# Side-chain edits in a minibinder against a Nocardia recombinase

The target is a Nocardia protein containing a resolvase/invertase-type recombinase catalytic domain, and the sequence here may be just one domain of it. The site is an exposed beta-strand edge flanked by loops and helices rich in charged residues.

Target sequence: MRPVAVGYLHRGVSGVRQPWDEEQIRSLARRFGYNLAKIVTFGEGTDAPTRRLCTVVARMHAAAVITPSVLHFDTAEIPAELIRVAAVVTVDTQSTYARTG

Starting binder, 94 residues: NEVKEMFFDLVEYKNVEELKKDILQGLENARKNFGEEKYGISVSGEIEEVNGTPVAIVDFIPVPKSEESKLPKTPEEKINEILEKAKKEIEKLQ

Co-folded model of the target and the binder:
Amino acid sequence: MRPVAVGYLHRGVSGVRQPWDEEQIRSLARRFGYNLAKIVTFGEGTDAPTRRLCTVVARMHAAAVITPSVLHFDTAEIPAELIRVAAVVTVDTQSTYARTG
Amino acid sequence: NEVKEMFFDLVEYKNVEELKKDILQGLENARKNFGEEKYGISVSGEIEEVNGTPVAIVDFIPVPKSEESKLPKTPEEKINEILEKAKKEIEKLQ
């Protein structure tokens, strides 16, 4: 069975490229062997975005979060809370950051 | 097939008409992303309160075109239901 992934992007960061970013998430999920269950998007002013994403990861039993780049996270870094519960895969570098927890 | 899920933080909206524009744009983007010839879209959504902040959580779910007519409500009808709930929350924030 293929591991489950959740796609993630911030709509303000993607801007007009959002359809492209979503397609790149789909393409990378297929290439890396993930079952992409959901693409979650947040807007400007989303409260507690990392916590919300972790809740989605738990609900979907996701092994990984796939995002266009780390710029989609508030601090432009992979959140420690997130990497504790799922691997993070970045499209721009085609990199997998292994789950720590 | 994946689901597209959008979070709309209601504090960002002056009125329900601004929220409606964004949700409808999300619906149109979902139609294009999944392919209108193959898929219709089922809309589901709810208002949740997270740390005292109301958030609309809207799912855009692809359904095969052959199944679209079997859905009890159109995407537009579901969006109107979401907007009626959101309107009350937006007015409280004003």

The binder's first strand pairs with the target through backbone hydrogen bonds to target Ala37, Ile39 and Thr41. All structures and outcomes here are computed predictions, not measurements, so real binding may differ.

Each trial edits the parent sequence, meaning the best binder so far, and is compared with it.

## Trial 1: Positions 3 and 8

The edits are valine 3 to serine and phenylalanine 8 to leucine, both in the binder's first strand. Val3 rests against target Lys38 and makes backbone hydrogen bonds with target Ala37 and Ile39, while Phe8 only grazes target Arg11.

The pair is predicted to boost binding, and both edits are carried forward. Ser3 keeps the strand pairing and hydrogen bonds to target Lys38, although binder Glu5 loses its salt bridge to that lysine. A small hydroxyl may suit this charged neighbor, but neither edit can be credited alone.

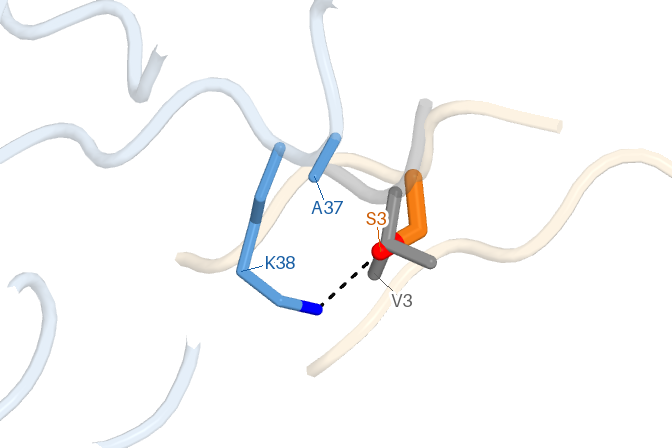
Valine 3 to serine, with the old side chain in gray, the new one in orange, and target Ala37 and Lys38 in blue. Only one of the repeated predictions is pictured each time, with dashes for its possible hydrogen bonds; the text counts only contacts that most of the models share.

## Trial 2: Position 3

This trial changes serine 3 to tyrosine, replacing the side chain that hydrogen bonds to target Lys38.

The edit is expected to reduce affinity sharply and is dropped. No reliable bound arrangement emerges. Tyrosine also has a hydroxyl, but carries it on a large ring that probably fits poorly beside the paired strands.

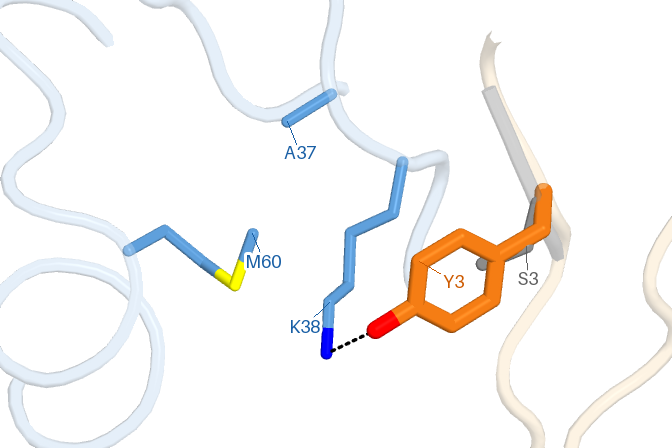
Serine 3 to tyrosine, with target Ala37, Lys38 and Met60.

## Trial 3: Positions 5 and 51

Glutamate 5 to glutamine comes with asparagine 51 to glycine. In the first strand, Glu5 lies against target Lys38, pairs with the backbone of target Ile39 and Thr41, and forms a salt bridge with target Arg59. Asn51, in a loop, brushes target Asp47 and Arg51.

Together they are predicted to destabilize the complex greatly, leaving the binder's placement uncertain, and neither is kept. Losing the charge facing target Arg59 is a plausible cause, though glycine could also loosen the loop.

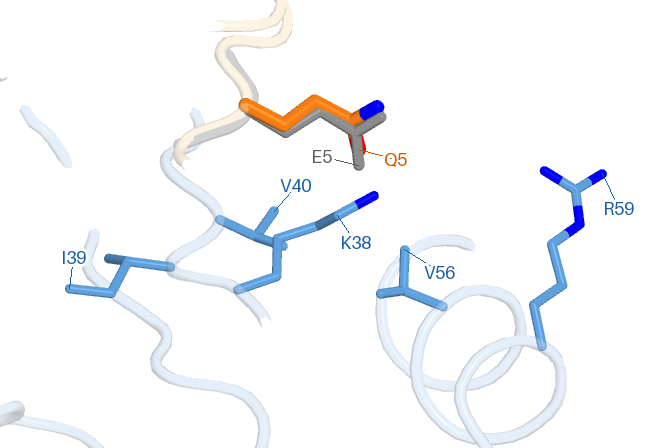
Glutamate 5 to glutamine, with target Lys38, Val40, Val56 and Arg59.

## Trial 4: Position 6

The edit is methionine 6 to phenylalanine, in the first strand, where Met6 leans on target Arg11.

It is predicted to diminish binding severely, so Met6 stays. There is no dependable model of the new contacts. Methionine can bend along an arginine side chain, which a rigid ring may be unable to do here.

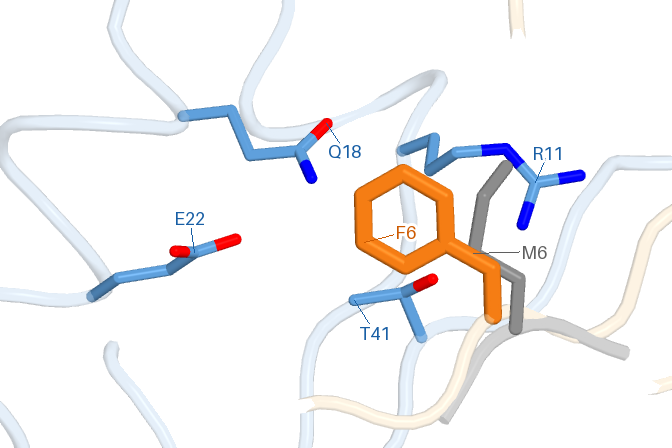
Methionine 6 to phenylalanine, with target Arg11, Gln18, Glu22 and Thr41.

## Trial 5: Position 33

In the binder's first helix, the edit is asparagine 33 to serine. Asn33 touches target Glu22 and hydrogen bonds to it.

This is expected to enhance affinity greatly, and Ser33 joins the parent sequence. It retains the contacts with target Glu22 and adds hydrogen bonds to target Arg26 from both side chain and backbone. Binder Asn29 now meets target Pro19, while binder Asp9 and Val55 lose touch with target Thr46 and Arg52, respectively. The shorter side chain probably lets the helix settle closer to the target.

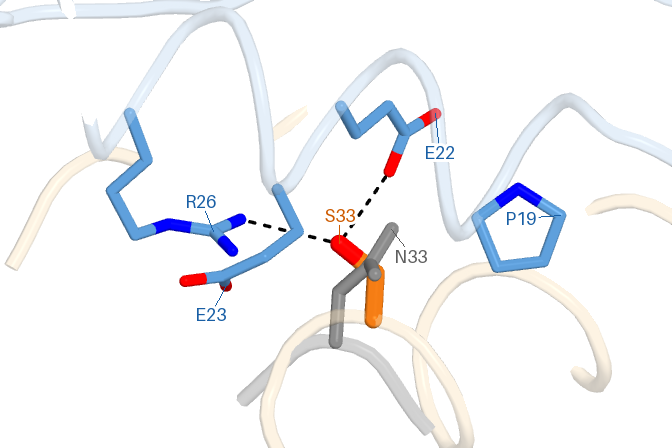
Asparagine 33 to serine, with target Pro19, Glu22, Glu23 and Arg26.

## Trial 6: Position 59

Next is aspartate 59 to glutamate, in the binder's third strand. Asp59 forms a salt bridge with target Lys38.

The edit is predicted to stabilize the complex and is kept. Glu59 makes the same salt bridge, binder Asn29 gains contact with target Gln18, and binder Glu2 loses contact with target Lys38. The extra methylene may let the charges meet more comfortably, though the contacts offer no clear explanation.

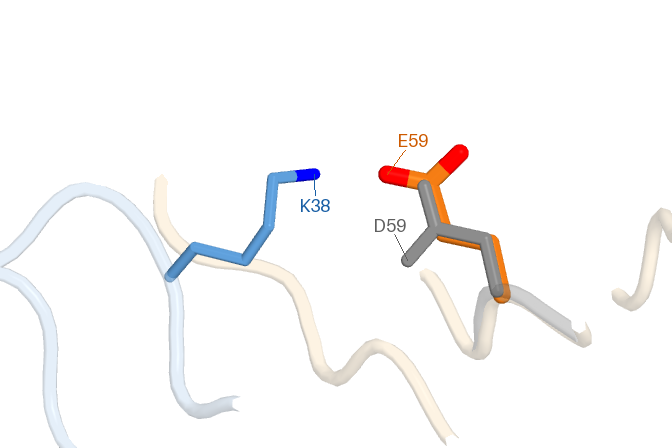
Aspartate 59 to glutamate, beside target Lys38.

## Trial 7: Positions 3 and 5

Here serine 3 to tyrosine is combined with glutamate 5 to alanine. Ser3 hydrogen bonds to target Lys38, and Glu5 pairs its charge with target Arg59.

The combination is predicted to diminish binding greatly and is set aside, with no trustworthy complex to inspect. Tyr3 gives a similar result by itself in trial 2, so this says little about alanine, even though it cannot form the salt bridge.

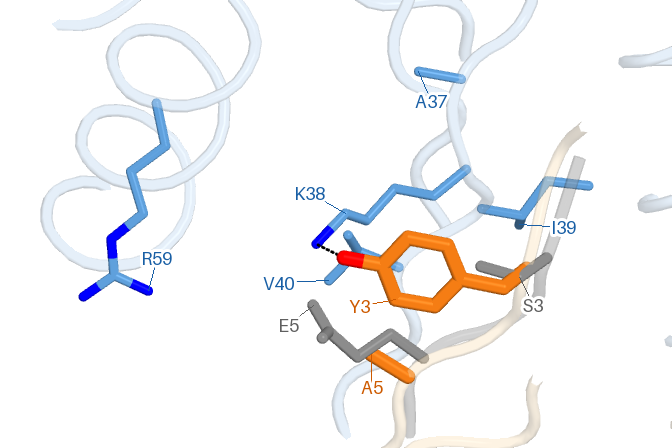
Glutamate 5 to alanine and serine 3 to tyrosine, with target Ala37, Lys38, Val40 and Arg59.

## Trial 8: Positions 2 and 5

The edits are glutamate 2 to glutamine and glutamate 5 to leucine. Glu2, in the loop before the first strand, forms a salt bridge with target Arg26 and touches target Leu36 and Ile39. Glu5 bridges to target Arg59.

This variant is expected to reduce affinity by a wide margin and is discarded. Gln2 contacts target Arg26, Leu36 and Ala37, while Leu5 keeps the backbone pairing and sits against target Lys38 and Val40. Both salt bridges are gone, which suggests that packing cannot replace them, although the cost of each edit is unknown.

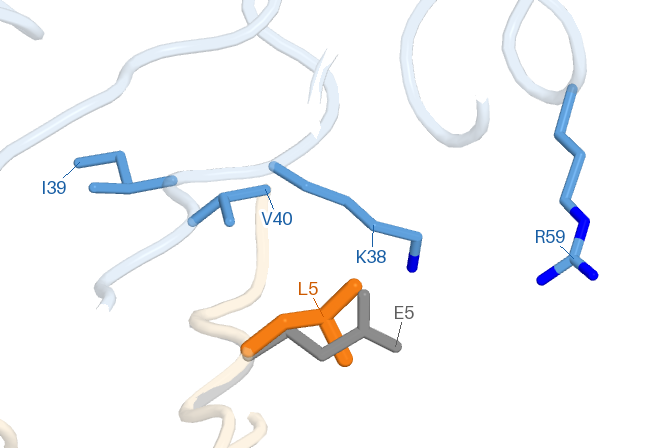
Glutamate 5 to leucine, with target Lys38, Ile39, Val40 and Arg59.

## Trial 9: Positions 5 and 13

Glutamate 5 to tryptophan is paired with tyrosine 13 to aspartate. Glu5 contacts target Lys38 and Arg59, while the loop residue Tyr13 only skims target Arg11.

The pair is predicted to destabilize the complex severely, and the parent sequence stands. The binder cannot be placed with confidence. A bulky, neutral ring between two basic residues is a likely problem, but Asp13 may contribute.

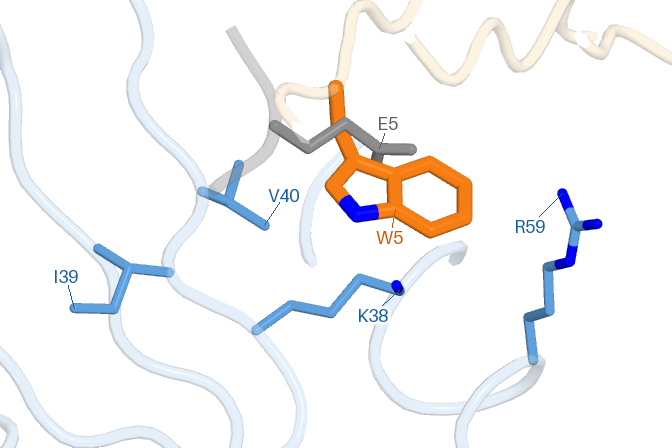
Glutamate 5 to tryptophan, with target Lys38, Ile39, Val40 and Arg59.

## Trial 10: Positions 2 and 3

This trial changes glutamate 2 to serine and serine 3 to tryptophan. The old side chains make a salt bridge to target Arg26 and a hydrogen bond to target Lys38, respectively.

The edits are predicted to diminish binding sharply and are not retained. Ser2 touches only target Leu36. Trp3 lies against target Lys38 and keeps the backbone bond to target Ile39, but loses the one to Ala37. Binder Glu59 also loses its salt bridge, while binder Asp9 regains contact with target Thr46. The ring may push the lysine aside, and the missing charge at position 2 may add to the cost.

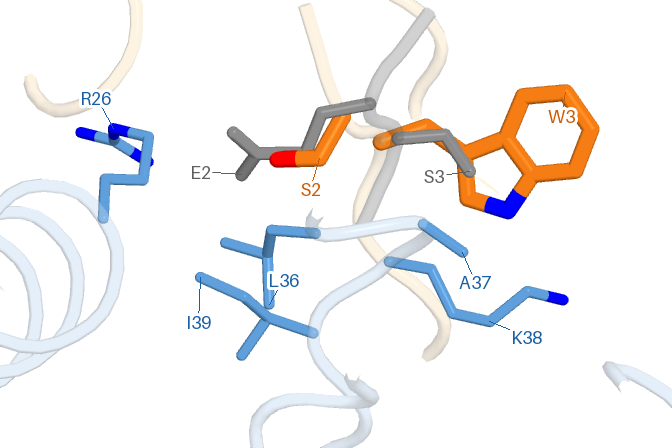
Glutamate 2 to serine and serine 3 to tryptophan, with target Arg26, Leu36, Ala37, Lys38 and Ile39.

## Trial 11: Position 2

The single edit is glutamate 2 to tryptophan. Glu2 pairs with the charge of target Arg26 and rests on target Leu36 and Ile39.

The change is expected to reduce affinity greatly, so Glu2 remains. Trp2 contacts target Arg26, Ala37 and Ile39 without a salt bridge. Binder Glu12 picks up target Glu44, but the first helix loses its contacts with target Gln18 and Pro19. Both lost charge and added bulk may be responsible.

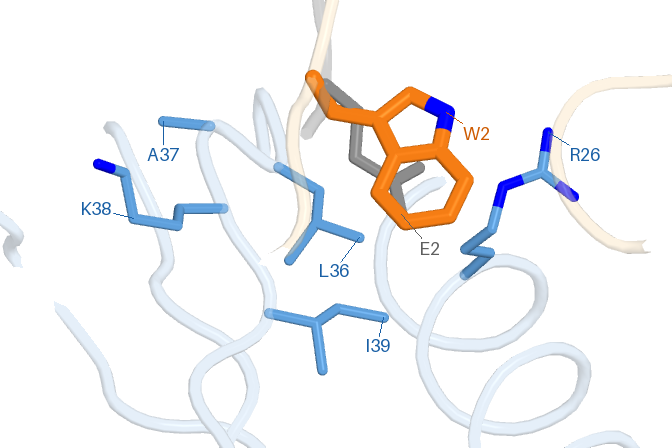
Glutamate 2 to tryptophan, with target Arg26, Leu36, Ala37 and Ile39.

## Trial 12: Position 33

The edit is serine 33 to asparagine, restoring the starting residue. Ser33 hydrogen bonds to target Glu22 and Arg26.

The reversal is predicted to destabilize the complex, and serine is retained. Asn33 holds target Glu22 but not Arg26. Binder Asp9, Asn29 and Lys32 also lose contacts with target Asp47, Gln18 and Pro19, respectively. This supports the idea that serine seats the helix better.

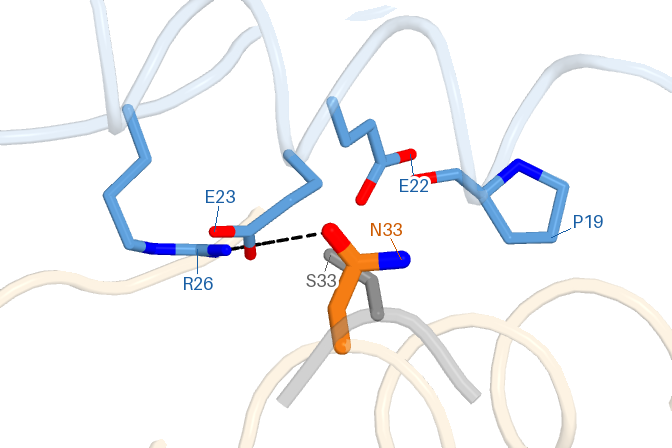
Serine 33 to asparagine, with target Pro19, Glu22, Glu23 and Arg26.

## Trial 13: Positions 7 and 8

Two first-strand neighbors change, phenylalanine 7 to tryptophan and leucine 8 to glutamine. Phe7 nestles against target Val40, Phe42 and Arg52, and its backbone hydrogen bonds to target Arg11 and Thr41. Leu8 scarcely reaches target Arg11.

These edits are predicted to diminish binding severely and are dropped. No convincing complex is modelled. Tryptophan may be too large for the space phenylalanine fills, though an effect of Gln8 on the binder's fold cannot be excluded.

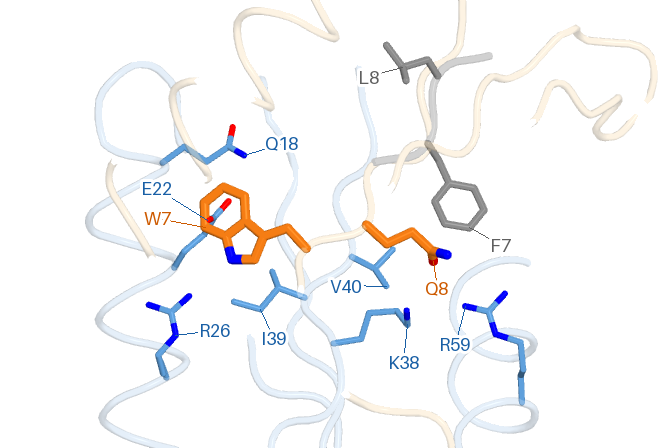
Phenylalanine 7 to tryptophan and leucine 8 to glutamine, laid onto the parent sequence's pose, with target residues including Lys38, Ile39 and Val40.

## Trial 14: Positions 9 and 13

Aspartate 9 to isoleucine comes with tyrosine 13 to glutamine. Asp9, in the first strand, forms a salt bridge with target Arg52 and hydrogen bonds to the backbone of target Asp47. Tyr13 has only marginal contact with target Arg11.

The variant is expected to reduce affinity steeply and is not carried forward. Its bound position is unresolved. Isoleucine can make neither of aspartate's polar contacts, which may explain the result, but the two edits are not separated here.

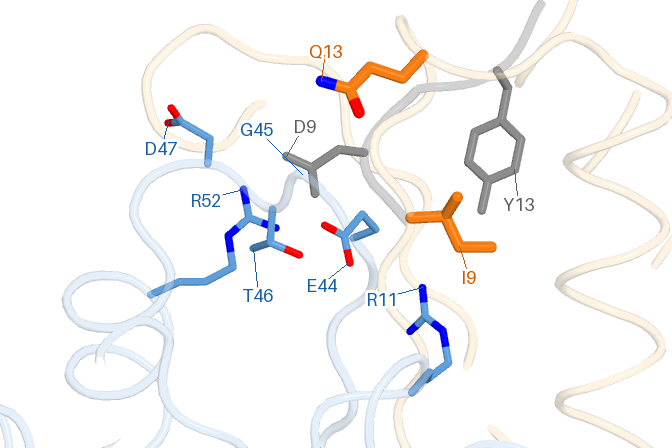
Aspartate 9 to isoleucine and tyrosine 13 to glutamine, overlaid on the parent sequence's pose, with target Arg11, Thr46, Asp47 and Arg52.

## Trial 15: Position 6

This trial changes methionine 6 to leucine, at the contact with target Arg11.

Although conservative, the edit is predicted to destabilize the complex greatly and is rejected. The binder again has no reliable placement. Since leucine and phenylalanine both fare poorly, hydrophobicity alone seems insufficient, and methionine's flexible, unbranched shape may be what matters.

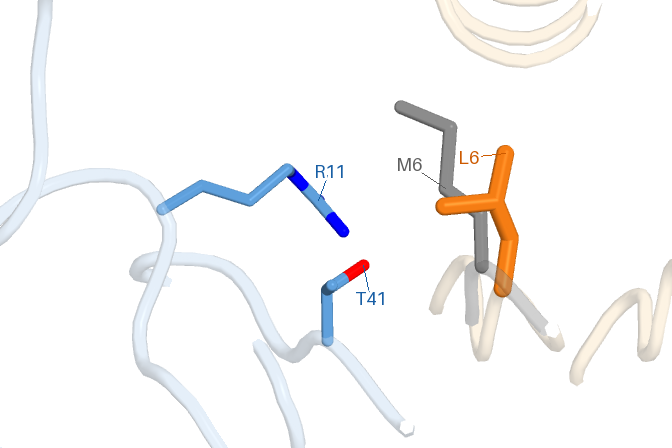
Methionine 6 to leucine, with target Arg11 and Thr41.

## Trial 16: Position 9

The edit is aspartate 9 to leucine. Asp9 links target Arg52 and the backbone of target Asp47.

On its own, this is predicted to diminish binding sharply, so Asp9 stays. The new contacts are too uncertain to read. Leucine branches much as aspartate does but lacks the carboxylate, pointing to the polar contacts as the likely requirement.

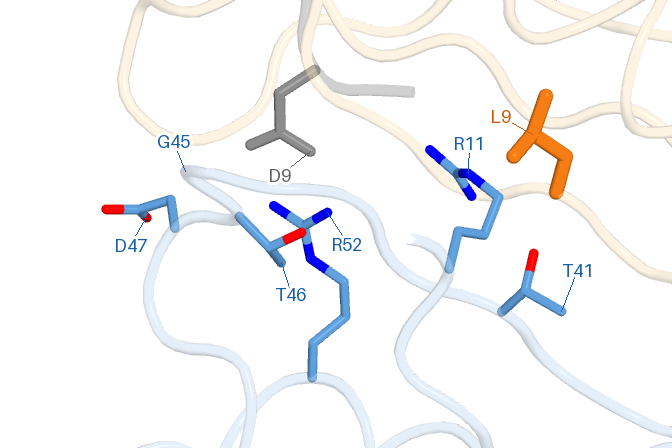
Aspartate 9 to leucine, placed on the parent sequence's pose, with target Gly45, Thr46, Asp47 and Arg52.

## Trial 17: Position 5

Here glutamate 5 to tryptophan is made alone. Glu5 lies along target Lys38 and forms a salt bridge with target Arg59.

The edit is expected to reduce affinity greatly and is not kept. No well-defined complex results. Tryptophan is thus enough for a large predicted loss without the second edit of trial 9, probably through lost charge, crowding or both.

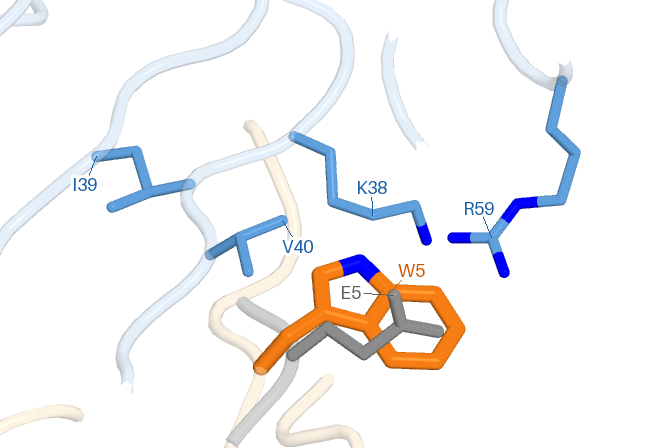
Glutamate 5 to tryptophan, superimposed on the parent sequence's pose, with target Lys38, Ile39, Val40 and Arg59.

## The best design

The best design is the one from trial 6, carrying valine 3 to serine, phenylalanine 8 to leucine, asparagine 33 to serine and aspartate 59 to glutamate. Together these are predicted to boost binding greatly over the start, with a confidently modelled interface.

Final sequence: NESKEMFLDLVEYKNVEELKKDILQGLENARKSFGEEKYGISVSGEIEEVNGTPVAIVEFIPVPKSEESKLPKTPEEKINEILEKAKKEIEKLQ

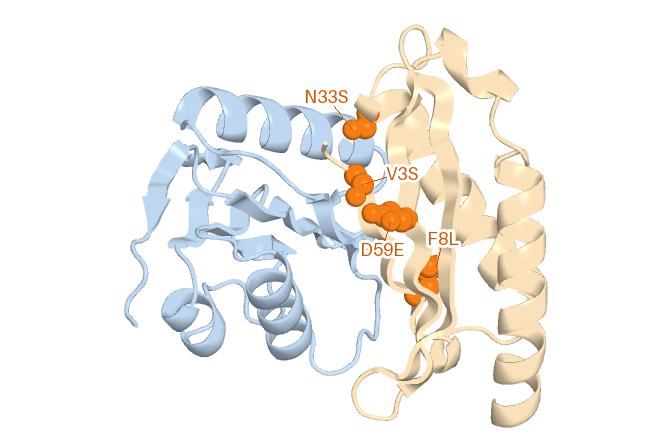
The whole final complex, with the target in pale blue, the binder in pale orange, and side chains that differ from the start as orange spheres.

## What this target wants from a binder

The predictions favor a strand that pairs with target Ala37, Ile39 and Thr41, with acidic side chains meeting the surrounding positive charges. Binder Glu2 faces target Arg26, Glu5 faces target Arg59, and Asp9 faces target Arg52. At binder position 59, glutamate is preferred over aspartate opposite target Lys38.

They also favor flexible Met6 against target Arg11, and retaining Phe7 against target Val40, Phe42 and Arg52. Small polar residues suit binder positions 33 and 3. The case is clearest for Ser33, which bonds to target Glu22 and Arg26, since Ser3 enters only alongside Leu8.

The edits to avoid, as modelled, are large aromatics at binder positions 2, 3 and 5, leucine or phenylalanine at 6, and nonpolar replacements at 9. Tryptophan at 7 is suspect but is never tried alone. Every variant that removes the charge at position 2, 5 or 9 is predicted to bind far more weakly.